Mutating a minibinder against a putative bacterial transcriptional regulator

A tyrosine on one of the target's helices stood out at this site, between a largely nonpolar patch and a run of basic residues. The target was a putative transcriptional regulator from bacteria, and the binder was an 88-residue helical minibinder. All structures were modeled, so every effect on binding is a prediction rather than a measurement.

Target sequence: MNIEKIRKRYIPMSETMFYILFSLQEERHGYAIMQYVRKLTKERIILGAGTIYQSLGKLESDGLIIHVKEIDRKKIYAITDTGEQILLEEAQRIKEIYHIVEGLL

Starting binder: MDAFERAVRAAAERGDEAALRDQLDFAIEMLDLPEPFARRLREVSFDALPRLGSADVSEFFEVEDELARSDDPADYERLIERLARAGR

This is the structural model for those sequences.
């Protein structure tokens, strides 16, 4: 799939998808993703098994993450170059929004 | 209805054992049980795969929900045995 189709599919990104993709800048399995996002968001976001499973499937199918290895029957994932590019573009979009609303805070 | 449970039920209906194994393996991973219990739960769940029907999927997720809420090894043993008996 080319980058333009990926942009249309993923930008703007749901908050759930953003944090899952963000967490995979390091190698992680499903449970580790849940714990990382939970800690990062100070318990605001506690991802369920189904949400993580479906998100990993979609991200892998579209080439934003890859299955890098399996340890103790746990699939280990990591972000790809394409995934990093999309994550950065979405982060830039969020940064622009932050600067617009900053005066309200 | 939980979209994940619905996906498992759909895989069971079409007899997709590879998909079922992957889905159940992931659900068990997310429970984060001590390894003796996780291993046993996998054994019980995977032994049932060739014959897995709608009632079996419902029973798995009922047991999974109770396991997720418990810290007690005695509950783990009881709940896994409950699932094993349902699959026989």
């Amino acid at each position: 799939m080319n980058i333009e189709k990926i942009r249309k599919r993923y930008i703007p990104m749901s908050e759930t998808m953003f944090y899952i993709l963000f967490s995979l800048q390091e190698e992680r399995h499903g449970y580790a993703i849940m714990q990382y996002v939970r800690k990062l968001t100070k318990e605001r976001i506690i991802l369920g098994a189904g949400t993580i499973y479906q998100s990993l499937g979609k991200l892998e199918s579209d080439g934003l993450i890859i299955h890098v290895k399996e340890i103790d029957r746990k699939k280990i994932y990591a972000i790809t170059d394409t995934g990093e590019q999309i994550l950065l573009e979405e982060a830039q979009r969020i940064k622009e929004i932050y600067h617009i609303v900053e005066g309200l805070l | 209805m939980d979209a994940f449970e619905r996906a498992v039920r759909a895989a069971a209906e079409r007899g997709d054992e590879a998909a079922l194994r992957d889905q159940l393996d992931f659900a068990i991973e997310m429970l984060d049980l001590p390894e003796p219990f996780a291993r046993r739960l996998r054994e019980v769940s995977f032994d049932a795969l060739p014959r897995l029907g709608s009632a079996d999927v419902s029973e798995f997720f009922e047991v999974e929900d109770e396991l997720a809420r418990s810290d007690d090894p005695a509950d783990y043993e009881r709940l896994i045995e409950r699932l094993a008996r349902a699959g026989r």

The binder's second helix made most of the starting interface, lying against that tyrosine, Tyr53, and the target's Gly30, Tyr31, Ala49 and Ile52. Its acidic side chains faced target Arg73, Lys74 and Lys75. All mutations below were in the binder.

The first mutant was Arg21→Tyr + Asp25→Arg + Phe26→Leu + Met30→Gly. Arg21 had sat near target Arg73, Asp25 had formed a salt bridge with that arginine, and Phe26 and Met30 had covered the nonpolar patch. The set was predicted to weaken binding greatly, and no reliable pose emerged. Lost hydrophobic bulk and charge repulsion were both plausible causes.

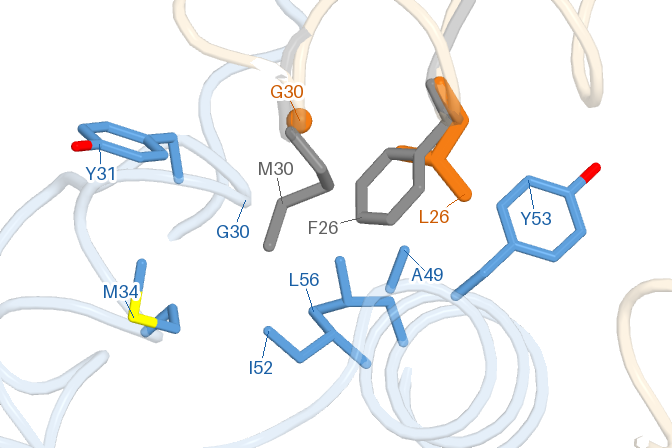
Phe26→Leu and Met30→Gly overlaid on the earlier pose, with old side chains gray, new ones orange and target residues, including Tyr31, Ile52 and Tyr53, blue. Each close-up shows one of several predicted models, with close polar atoms joined by dashes; some don't hold up in repeat predictions, and the text doesn't count them.

In Ala3→Asn + Phe26→Val, the alanine had grazed target Gln54, while the phenylalanine had nestled among target Gly30, Ala49, Ile52, Tyr53 and Leu56. The predicted effect was strongly negative, and the binder could not be placed with confidence. A short, branched valine probably could not fill the ring's space.

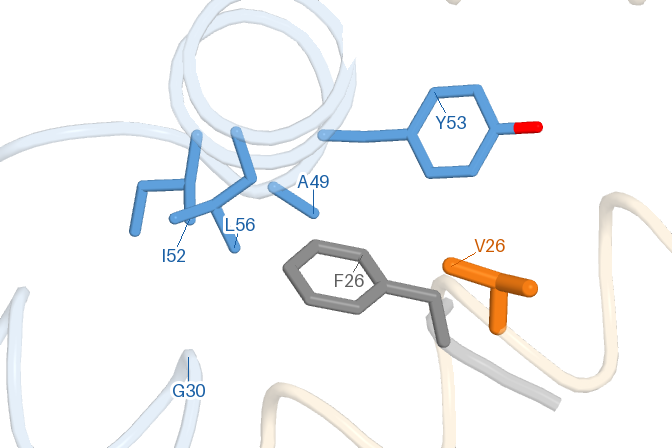
Phe26→Val beside target Ile52, Tyr53 and Leu56.

Ala3→Pro + Glu29→Tyr changed the same alanine and a glutamate that had hydrogen-bonded to target His29 and the backbone of Gly30 and Tyr31. It was expected to reduce affinity sharply. No dependable pose remained, but tyrosine may have been too bulky there, or proline may have disturbed the first helix.

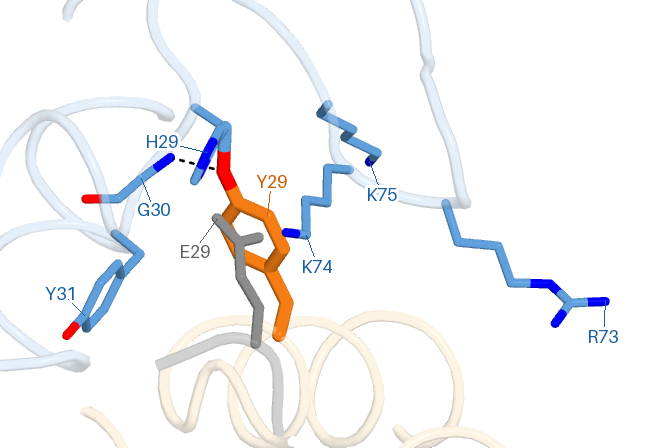
Glu29→Tyr near target His29, Gly30, Tyr31 and Lys74.

Phe4→Met + Asp25→Lys replaced a first-helix ring resting on target Gly50 and Tyr53, along with the salt-bridge partner of target Arg73. The pair was predicted to be very harmful and left the binding mode unresolved. A positive charge facing Arg73 was again a suspect, as was the missing ring.

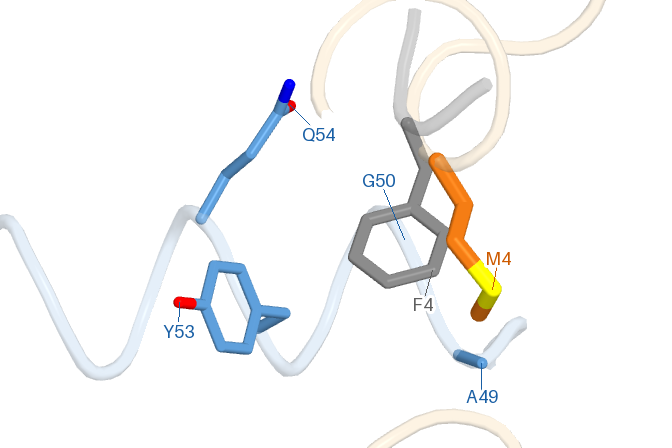
Phe4→Met overlaid on the earlier pose, near target Gly50 and Tyr53.

Ala7→Gln + Arg39→Glu altered positions in the first and third helices that had no consistent target contact. It was predicted to strengthen binding and became the running best. Gln7 reached target Gln54, and binder Phe4 added contact with target Ala49, while Glu39 stayed off the interface. The longer glutamine may have extended the binding surface, though neither mutation was tried alone.

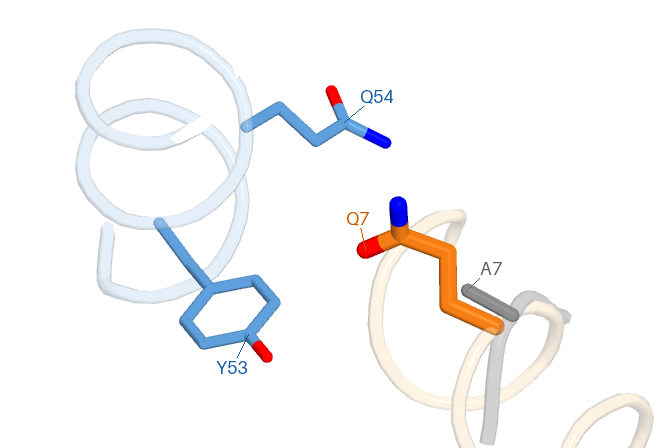
Ala7→Gln beside target Tyr53 and Gln54.

On that background, Glu17→Ala + Leu52→Arg changed a second-helix residue and a loop residue, neither of which had engaged the target. It was predicted to destabilize the complex severely, and no credible pose was found. The contacts did not explain this, although replacing leucine with a charge might have upset the binder's own fold.

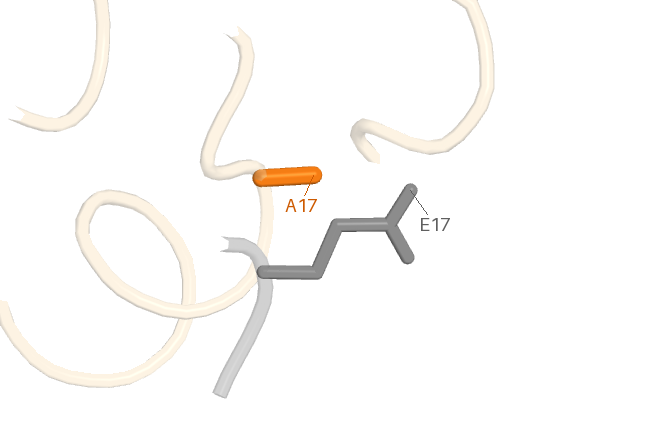
Glu17→Ala overlaid on the earlier pose, with no target residue close enough to draw.

Next came Met30→Pro + Glu35→Met. Met30 had lain against target Gly30, Tyr31, Met34 and Ala49, and Glu35 had formed a salt bridge with target Lys74. The predicted effect was heavily negative, with no trustworthy placement. Proline lacks both methionine's reach and a backbone NH, so it may have cost packing and helix geometry, while methionine could not keep the salt bridge.

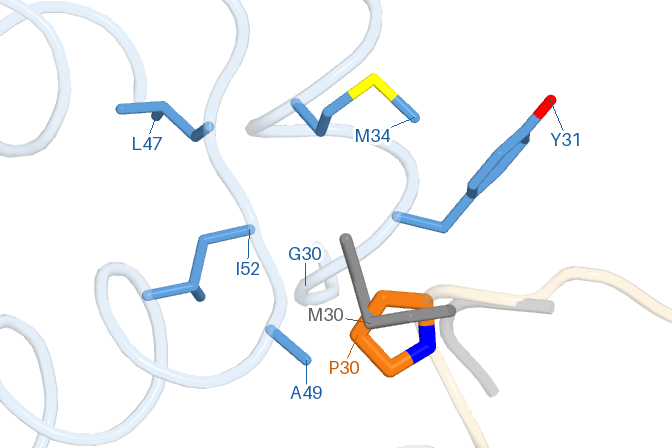
Met30→Pro near target Tyr31, Met34 and Ala49.

Glu29→Leu + Phe46→Asp replaced the hydrogen-bonding glutamate and a loop residue that had only brushed target Arg73. It was predicted to be harmless but no gain, and was not kept. Leu29 lost the hydrogen bonds yet leaned against target His29, Tyr31 and Lys74, and Asp46 formed a salt bridge with Arg73. Either contact may have offset the loss.

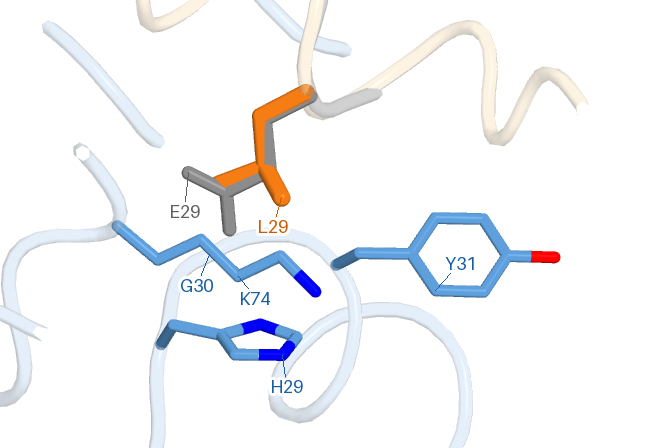
Glu29→Leu beside target His29, Tyr31 and Lys74.

Phe4→Asn + Phe26→Arg exchanged both rings that had touched target Ala49 and Tyr53. This was expected to reduce affinity drastically, and the model settled on no clear pose. Burying arginine's charge in a nonpolar patch was probably costly, and asparagine offered little replacement surface.

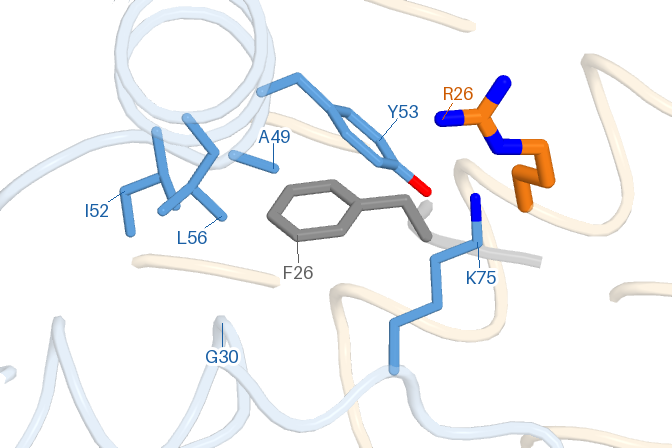
Phe26→Arg near target Ile52, Tyr53, Leu56 and Lys75.

Ile28→Val + Ser54→Ala involved residues in the second and fourth helices with no lasting target contact. It was predicted to stabilize the complex, and both mutations joined the running best. Neither new side chain engaged the target, so contacts gave no explanation. Alanine's preference for helices or altered internal packing may have helped.

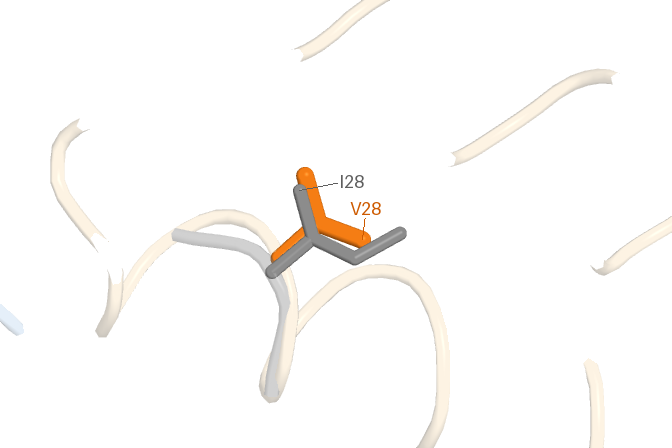
Ile28→Val, with no target residue in drawing range.

Gln7→His + Arg21→Tyr + Asp22→Val + Asp32→Trp followed. Gln7 had touched target Tyr53 and Gln54, and Arg21 had no regular partner at this stage. Asp22 had hydrogen-bonded to target Tyr53 and paired with Lys75, while Asp32 had hydrogen-bonded to target Tyr31. The set was predicted to weaken binding greatly and gave no convincing pose. Losing the polar contacts of both aspartates was a likely contributor.

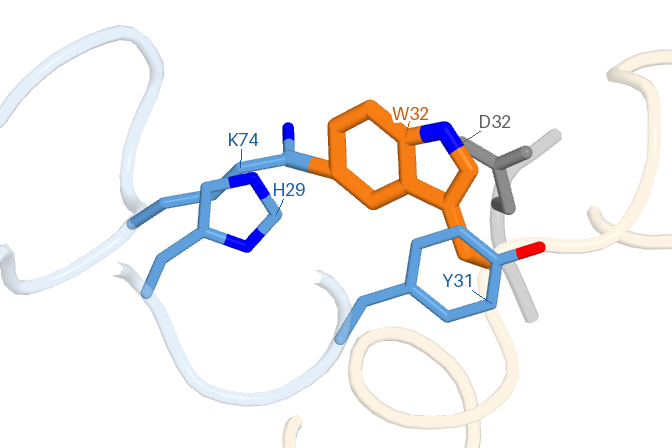
Asp32→Trp near target His29, Tyr31 and Lys74.

Ala48→Leu + Asp65→Arg changed a loop position and a fourth-helix position, both off the interface. The predicted effect was neutral, so the running best stood. The new residues found no target partner either, consistent with tolerant positions.

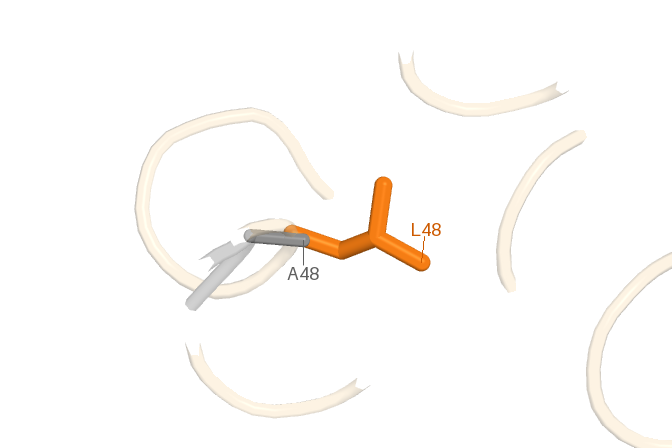
Ala48→Leu, with no target residue near enough to show.

In Met1→Glu + Glu17→Ala + Gln23→Pro + Asp65→Arg, only Gln23, in the second helix, had contacted the target, at Tyr53. The combination was expected to enhance affinity and became the running best. Pro23 still touched Tyr53, and the other new residues stayed clear. Binder Asp47 gained a salt bridge with target Arg73, while Asp22 lost its hydrogen bond to Tyr53. A subtle repositioning may have helped, but no single mutation could take credit. The presence of Ala17 here suggested that Leu52→Arg had caused the earlier loss.

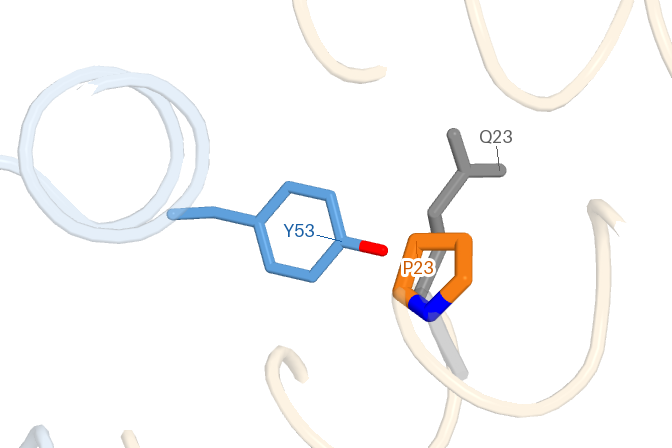
Gln23→Pro beside target Tyr53.

Phe4→Lys + Gln7→Glu + Arg42→Phe + Asp47→Asn altered both flanks of the interface. Phe4 had rested on target Gly50 and Tyr53, Gln7 had hydrogen-bonded to target Gln54, and Arg42 and Asp47 had both contacted target Arg73. It was predicted to be highly harmful. The binder adopted a different pose, with Lys4 and Glu7 disengaged, Asn47 just skimming Arg73, and Phe42 on the patch around target Met34 and Ala49. That patch apparently attracted the new ring without making up for the lost contacts.

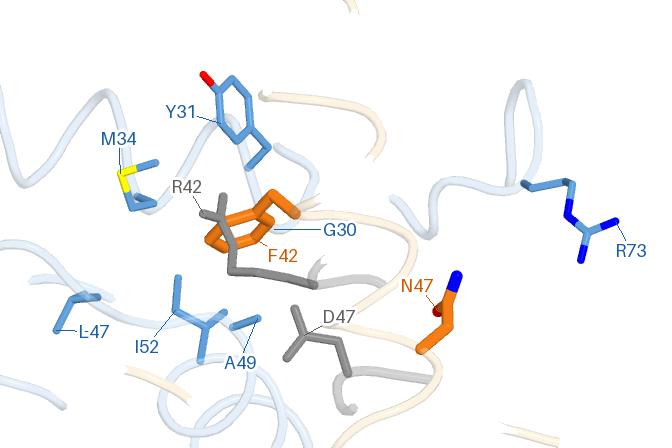
Arg42→Phe and Asp47→Asn near target Tyr31, Met34 and Arg73, with the old binder overlaid on the new pose.

Glu29→Asp + Asp32→Lys changed the residues that had hydrogen-bonded to the target's His29 to Tyr31 stretch. It was predicted to destabilize the complex markedly. Asp29 formed a salt bridge with target Lys74 instead, and Lys32 touched Tyr31 without a hydrogen bond, its charge close to that same lysine. Binder Asp47 also lost its bridge to target Arg73. Shorter reach at position 29 and repulsion at 32 may both have contributed.

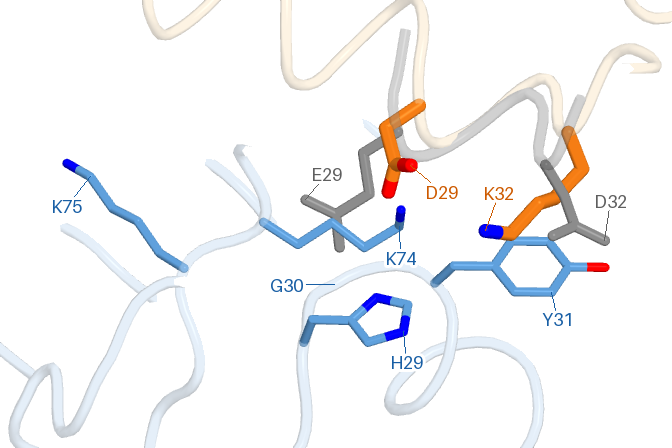
Glu29→Asp and Asp32→Lys near target His29, Tyr31 and Lys74.

Phe4→Glu + Met30→Asp replaced the ring against target Gly50 and Tyr53 and the methionine against target Tyr31, Met34 and Ala49. The predicted effect was strongly negative, with no reliable pose. Carboxylates are costly to remove from water and probably suited neither surface.

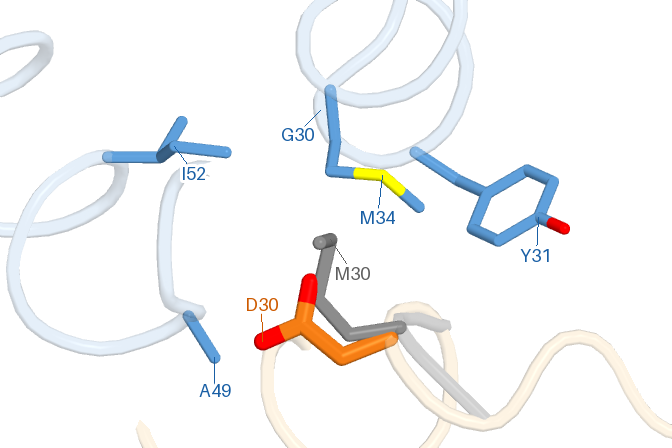
Met30→Asp overlaid on the earlier pose, near target Tyr31, Met34 and Ala49.

The best design overall carried Met1→Glu + Ala7→Gln + Glu17→Ala + Gln23→Pro + Ile28→Val + Arg39→Glu + Ser54→Ala + Asp65→Arg. It was predicted to bind far better than the start, with a confidently modeled interface.

Final binder: EDAFERQVRAAAERGDAAALRDPLDFAVEMLDLPEPFAERLREVSFDALPRLGAADVSEFFEVERELARSDDPADYERLIERLARAGR

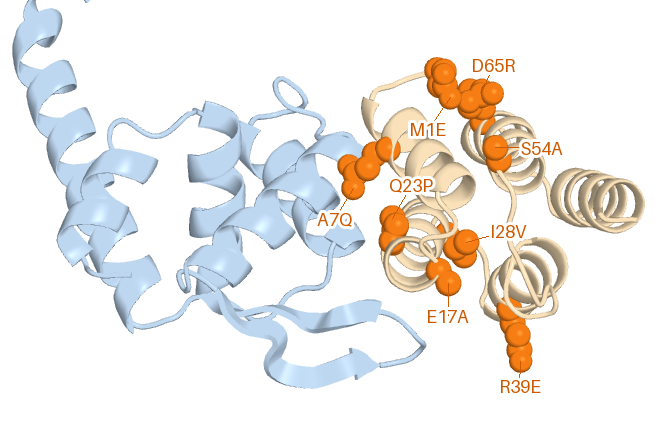
The whole final complex, with the target pale blue, the binder pale orange and side chains that differ from the start as orange spheres.

For this target, the predictions favored large nonpolar side chains at the heart of the interface: binder Phe26 and Met30 over the patch around target Gly30 and Ala49, and Phe4 against target Gly50 and Tyr53. Around them they favored acids, with Asp22 facing target Lys75, Asp25 and Asp47 facing Arg73, and Asp32 hydrogen-bonding to Tyr31. Binder position 29 suited glutamate, though leucine was tolerated alongside Asp46, and a glutamine at position 7 could reach target Gln54.

Because mutations always came in groups, these assignments remained inferences. The predicted gains came from the rim and from positions off the interface, with the central residues intact. The predictions argued against shrinking or charging binder positions 4, 26 and 30, and against placing positive charges at 25 or 32, opposite the target's basic run.